Side-chain swaps in a minibinder against an Anaerovibrio RelE/ParE family toxin

Target, a type II toxin-antitoxin system toxin or one domain of it: MKYEVKILPQAWEDLARIMDWYRLSSSKESSLKVADNILKAISRLENFPKSGTMTPDDWLNQRGYRMVIADKHVAIYRFINEAIYVYHIFDMRQDYPEIFRHLEEE

Starting binder, 68 residues: MINLDKLSVEGQQSEALSIAERIGDRVENLGETPDEAYDKVMKSMGVEPLDPKVKHFILRLMEVLMED

The predicted pose of the binder on its target:
């Protein structure tokens, strides 16, 4: 069964920033490749929605957030009502659990 | 009207690339600004205006594709 994946606008924006970094620090080819790798990792959720790992933050885990890892990046998602929602994409070296938690706290 | 969220991830990527390529063609060959080209491509394809962050991603993708 293939589940719908909704990449939220802010996650597309994250991907754009990652591509910019690779384009400026490496090459156009590296920029396109990193985007392809991240999107391919996300695409696996279509068939394996629970294949992501738990986050290092208990508050996020209790709310159903999981991660898919693509080399040096993580995409944070939830599986809700038979659909996958991708919220943000971070570099693993960032304090991404704390950053994301602040974005989700209201 | 085309809704990216209803496509597979591969379909979303392919559609974003197609839009970006068409925008780039208009910018390069017709001298349109990126915003003018975006509006015309979206209208011609019958795609609803996208969230500004998604538009920004597509325009960034266009810039990457146009680099040589």
């Amino acid at each position: 069964m293939k589940y719908e994946v909704k990449i939220l606008p802010q996650a597309w924006e994250d991907l754009a920033r990652i591509m910019d970094w690779y384009r400026l620090s490496s090459s156009k080819e590296s920029s396109l490749k990193v985007a392809d790798n991240i999107l391919k990792a996300i695409s696996r959720l279509e068939n394996f929605p629970k294949s992501g790992t738990m986050t290092p933050d208990d508050w996020l885990n209790q709310r159903g957030y999981r991660m898919v890892i693509a080399d040096k990046h993580v995409a944070i998602y939830r599986f809700i009502n038979e659909a996958i929602y991708v919220y943000h994409i971070f570099d693993m070296r960032q304090d991404y659990p704390e950053i994301f938690r602040h974005l989700e706290e209201e | 009207m085309i809704n990216l969220d209803k496509l597979s991830v591969e379909g979303q990527q392919s559609e974003a690339l197609s839009i970006a390529e068409r925008i780039g063609d208009r910018v390069e060959n017709l001298g349109e600004t990126p915003d003018e080209a975006y509006d015309k491509v979206m209208k011609s394809m019958g795609v609803e205006p996208l969230d500004p962050k998604v538009k920004h991603f597509i325009l960034r993708l266009m810039e990457v594709l146009m680099e040589d």

The site was largely helical. On the target, Pro9, Trp12, Leu15, Ala16 and Met19 faced the binder's third helix, whose far end reached Asp20, Arg23, Lys28 and Leu32. The binder's first helix met target Val5, Asp36, Leu39, Ser43 and Glu46.

All structures and binding outcomes here were computed, not measured. Each trial swapped binder residues in the best design so far, called the baseline.

Trial 1. Introduced together, Leu65 to Tyr and Asp68 to Ser lowered the predicted affinity. Leu65, in the third helix, had rested on target Leu32, and the terminal Asp68 had formed a salt bridge with target Lys28. Both replacements merely grazed Lys28, so either the hydrophobic contact or the charge pair may have been the costly loss.

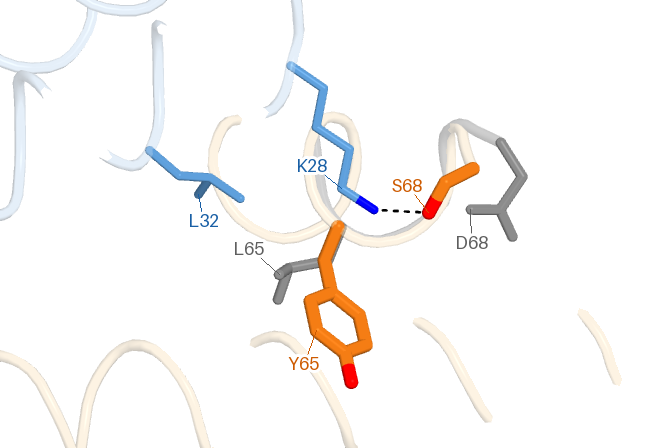
Leu65 to Tyr and Asp68 to Ser near target Lys28 and Leu32, with old side chains gray, new ones orange and target residues blue. In every panel, a dashed line is a polar contact in that particular model; only those that persist from model to model count as bonds in the text.

Trial 2. With Asp5 to Thr and Gln12 to Asn in place, modelled binding was far weaker than for the baseline. Loop position 5 stayed marginal, but the shorter Asn12 lost glutamine's hydrogen bond to the backbone of target Val5. The binder shifted, and its Val9 let go of target Leu39, Ser43 and Glu46, suggesting that the first helix had been unseated.

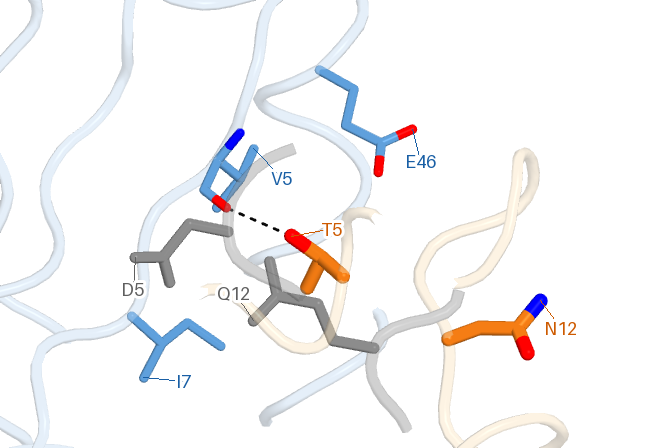
Asp5 to Thr and Gln12 to Asn by target Val5, Ile7 and Glu46, with the old binder laid onto the new pose.

Trial 3. The form carrying Gln13 to Leu and Phe57 to Tyr was predicted to perform far worse than the baseline. Leu13 still touched target Leu39 but could not make glutamine's hydrogen bond to target Asp36. Tyr57 kept phenylalanine's contacts with target Trp12, Leu15, Ala16 and Met19, while bringing a hydroxyl to that nonpolar patch. Either change could have been responsible.

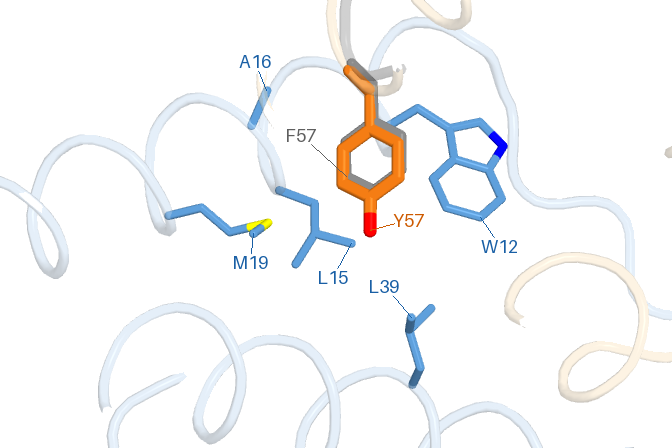
Phe57 to Tyr with target Trp12, Leu15, Ala16, Met19 and Leu39.

Trial 4. Relative to the baseline, Leu61 to Trp and Leu65 to Trp greatly weakened the predicted association. Trp61 lay against target Met19, Leu32 and Leu39, where leucine had made little contact. Trp65 gave up target Leu32 and made a backbone hydrogen bond to Lys28. Two large rings a helical turn apart may have crowded this surface.

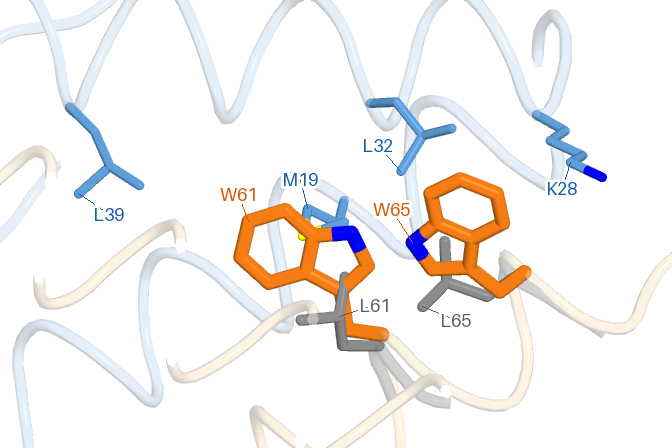
Leu61 to Trp and Leu65 to Trp near target Met19, Lys28, Leu32 and Leu39.

Trial 5. Next came Leu7 to Ile and Glu67 to Lys, which hurt predicted binding. Neither residue at loop position 7 engaged the target steadily. In the binder's tail, Lys67 lost glutamate's salt bridge with target Arg23 and backbone hydrogen bond to Lys28. A positive charge beside these basic residues was the likelier cause.

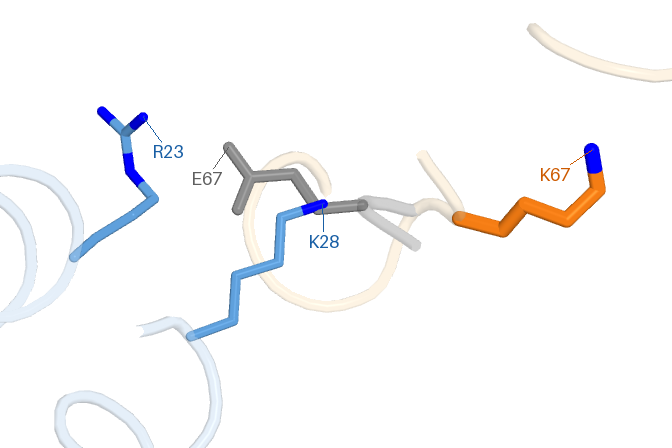
Glu67 to Lys beside target Arg23 and Lys28.

Trial 6. Introduced together, Glu10 to Arg and Arg60 to Glu improved the predicted affinity, and both entered the baseline. Glu10 had lacked a steady partner, whereas Arg10 formed a salt bridge with target Asp36 and lay along Lys40 and Ser43. Glu60 rested on target Ala16 and removed a positive charge near Arg23, but traded a salt bridge with Asp20 for a like-charge pairing. Binder Val9, Leu61 and Val64 also gained packing. Neither swap could be credited alone.

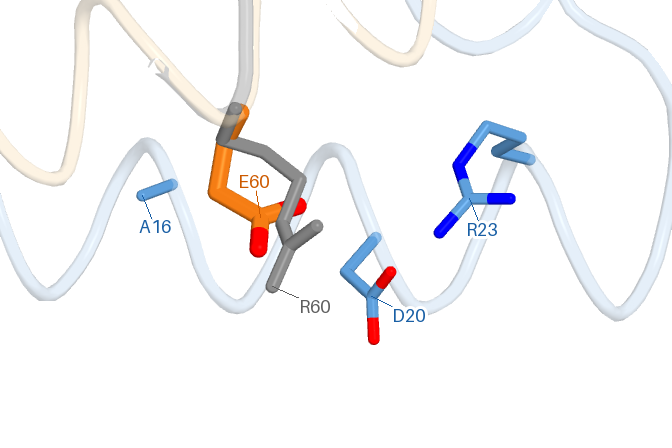
Arg60 to Glu with target Ala16, Asp20 and Arg23.

Trial 7. With Phe57 to Lys in place, computed binding was far weaker than for the new baseline, and the binder could not be placed reliably. A flexible, charged chain was presumably a poor substitute for the ring that had covered target Trp12, Leu15, Ala16 and Met19.

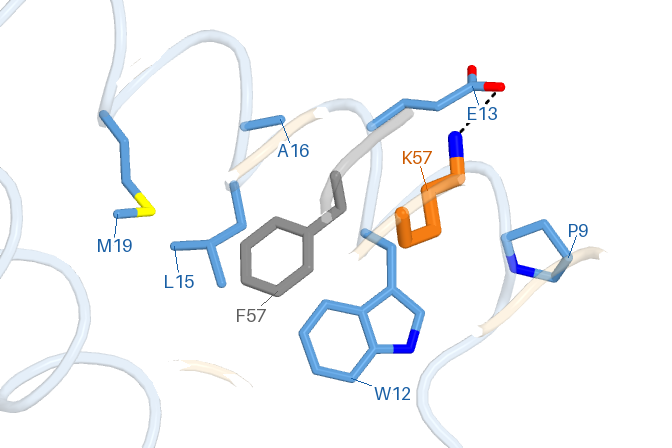
Phe57 to Lys among target Trp12, Leu15, Ala16 and Met19.

Trial 8. The form with Phe57 to Trp and Glu67 to Val was predicted to perform far worse than the baseline. Its position on the target was uncertain, so the contacts offered no explanation. The larger ring may not have fitted, and valine could not have kept the salt bridge with target Arg23.

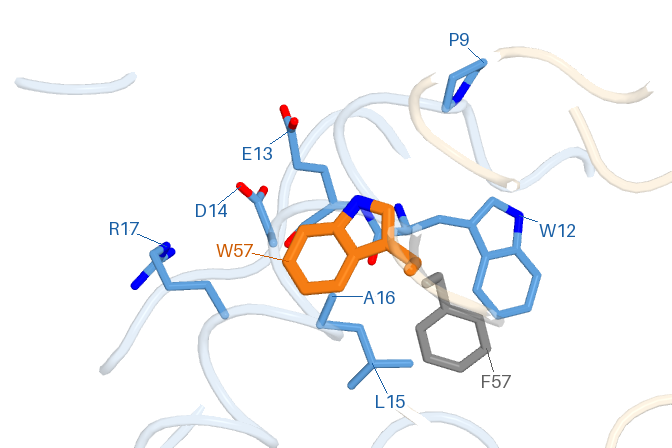
Phe57 to Trp, laid onto the earlier design's pose, near target Trp12, Leu15 and Ala16.

Trial 9. Relative to the baseline, Asp51 to Gly and Phe57 to Leu sharply weakened the modelled association. Again no dependable arrangement emerged. Glycine removed a loop side chain that had rested on target Pro9, and leucine, though hydrophobic, may have filled the Trp12 patch less well than phenylalanine.

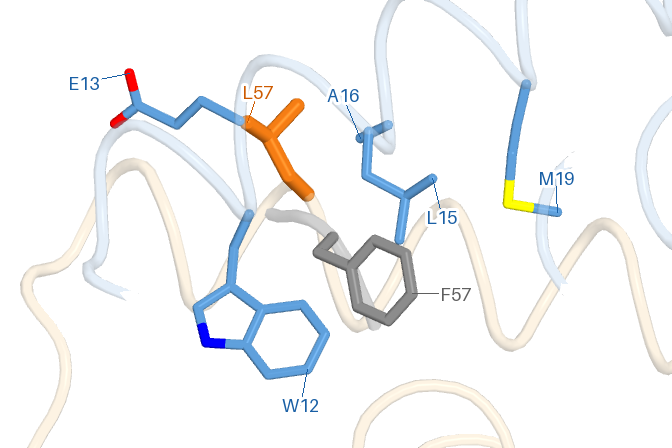
Leucine in place of Phe57 near target Trp12, Leu15, Ala16 and Met19.

Trial 10. Asp5 to Asn left predicted binding about the same and was not kept. Both side chains only brushed target Glu4, so this charge seemed to matter little. That pointed tentatively to position 12 as the problem in trial 2.

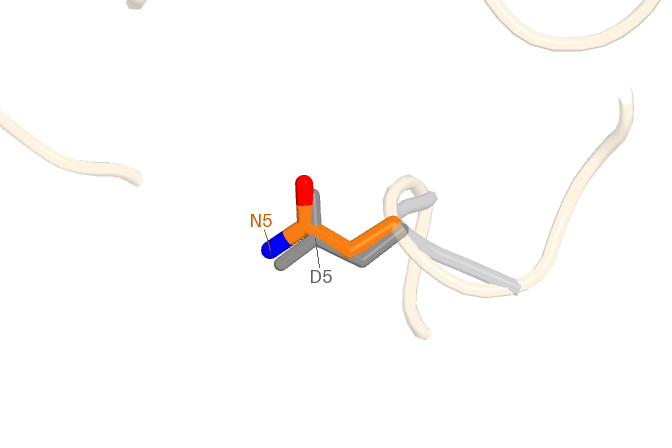
Asp5 to Asn, with no target residue close enough to be drawn.

Trial 11. Introduced alone, Gln12 to Glu severely compromised the predicted affinity. In this baseline, binder Gln12 lay against target Trp12, but with glutamate the complex had no trustworthy geometry. The two side chains are nearly the same shape, which implicated the new charge or the lost amide.

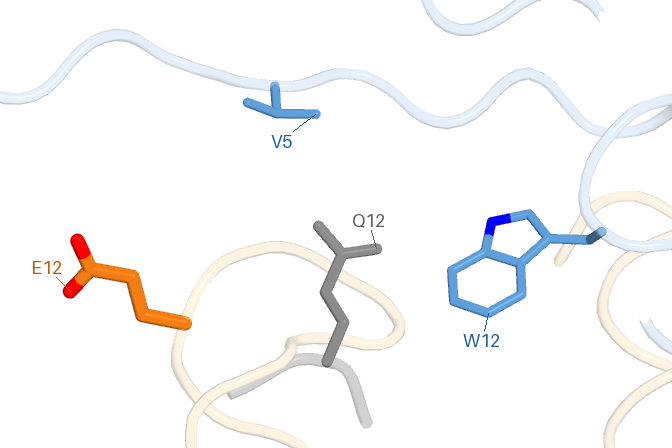
Gln12 to Glu, laid onto the earlier design's pose, by target Val5 and Trp12.

Trial 12. With Lys6 to Leu in place, expected binding matched the baseline, which kept lysine. Lys6 had only skimmed target Glu4, and leucine found no lasting partner, consistent with a loop position at the edge of the site.

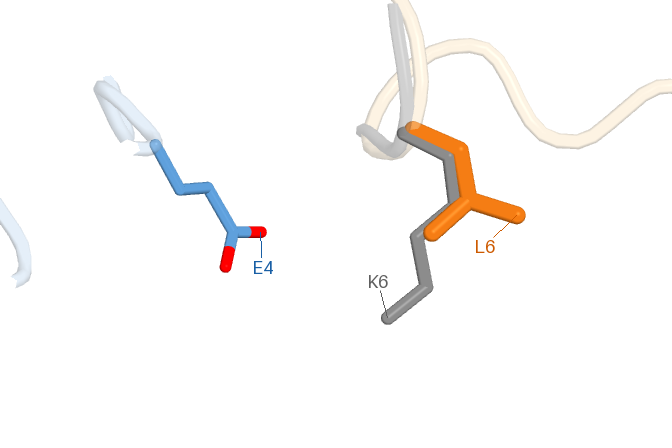
Lys6 to Leu near target Glu4.

Trial 13. The Leu61 to Phe form was predicted to perform on a par with the baseline and was not adopted. The ring kept target Met19 and added Leu32, while binder Val64 gained target Met19 and Ser31. There was apparently room for a ring here, but the extra contact brought no clear benefit.

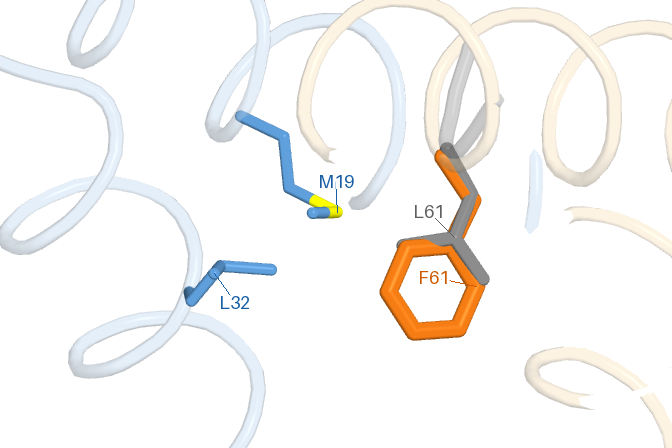
Leu61 to Phe with target Met19 and Leu32.

Trial 14. Relative to the baseline, Gln12 to Met and Glu60 to Leu greatly weakened the predicted association. Met12 still touched target Trp12, and Leu60 lay on target Ala16 and Asp20 without the charge conflict. Binder Lys53 and Glu63 gained salt bridges with target Glu13 and Arg23, respectively, but binder Arg10 lost target Asp36, Lys40 and Ser43. A disturbed first helix may have outweighed the gains.

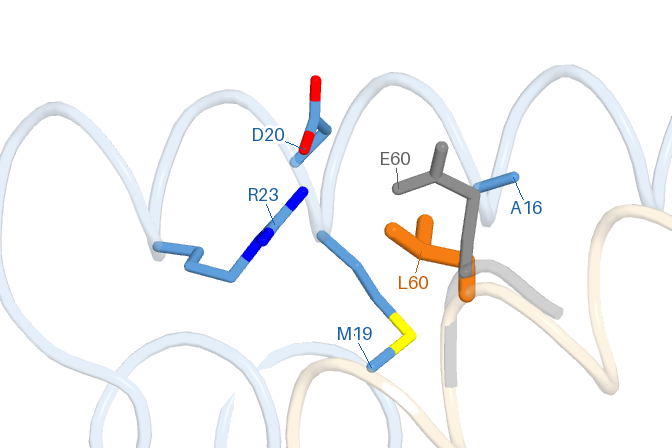
Glu60 to Leu with target Ala16, Met19, Asp20 and Arg23.

Trial 15. Leu4 to Trp helped predicted binding and joined the baseline. Leu4, in the opening loop, had made no consistent contact, whereas the larger ring reached target Trp12. Binder Val64 gained target Met19, and binder Val54 lost target Pro9. Added aromatic contact with Trp12 was the likely source of the improvement.

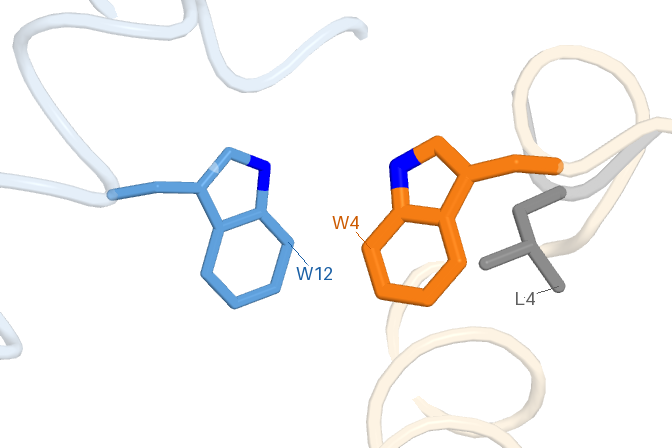
Leu4 to Trp against target Trp12.

Trial 16. Introduced into this baseline, Glu63 to Asp conserved the predicted affinity and was not retained. Either acid made only glancing contact with target Arg23, so side-chain length seemed unimportant at this third-helix position.

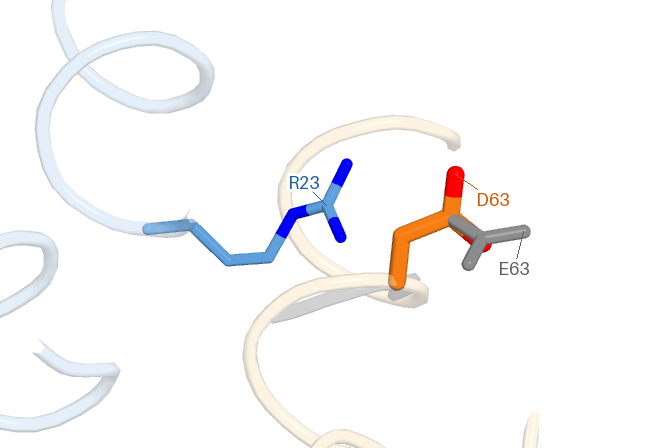
Glu63 to Asp near target Arg23.

The best design came from trial 15 and carried Leu4 to Trp, Glu10 to Arg and Arg60 to Glu. It was predicted to bind far better than the start, with a confidently modelled interface in which binder Glu60 also formed a salt bridge with target Arg23.

Final binder: MINWDKLSVRGQQSEALSIAERIGDRVENLGETPDEAYDKVMKSMGVEPLDPKVKHFILELMEVLMED

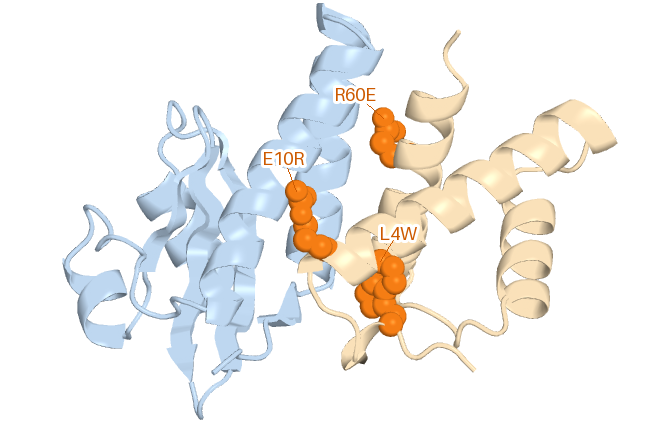
The whole final complex, with the target pale blue, the binder pale orange and side chains that differ from the start as orange spheres.

The predictions favored nonpolar cover for target Trp12, Leu15, Ala16 and Met19, with binder Phe57 central and Trp4 and Val54 also on Trp12. They favored neutral Gln12 there too. Every variant replacing Phe57 or Gln12 fared far worse, although only Lys57 and Glu12 were tested alone.

Elsewhere, the favored designs set binder Val9 against target Val5, Ile7, Leu39 and Ile42, and offered target Asp36 a hydrogen bond from Gln13 and a positive charge from Arg10. They placed aliphatic Val64 and Leu65 on target Leu32, and acidic Glu60 and Glu67 by target Arg23, though these preferences rested on paired swaps or contacts alone. Binder positions 5, 6, 61 and 63 each tolerated a single swap without gain. The predictions argued against charge at positions 12 and 57, tryptophans at both 61 and 65, and, less certainly, removing acids from the tail near target Arg23 and Lys28.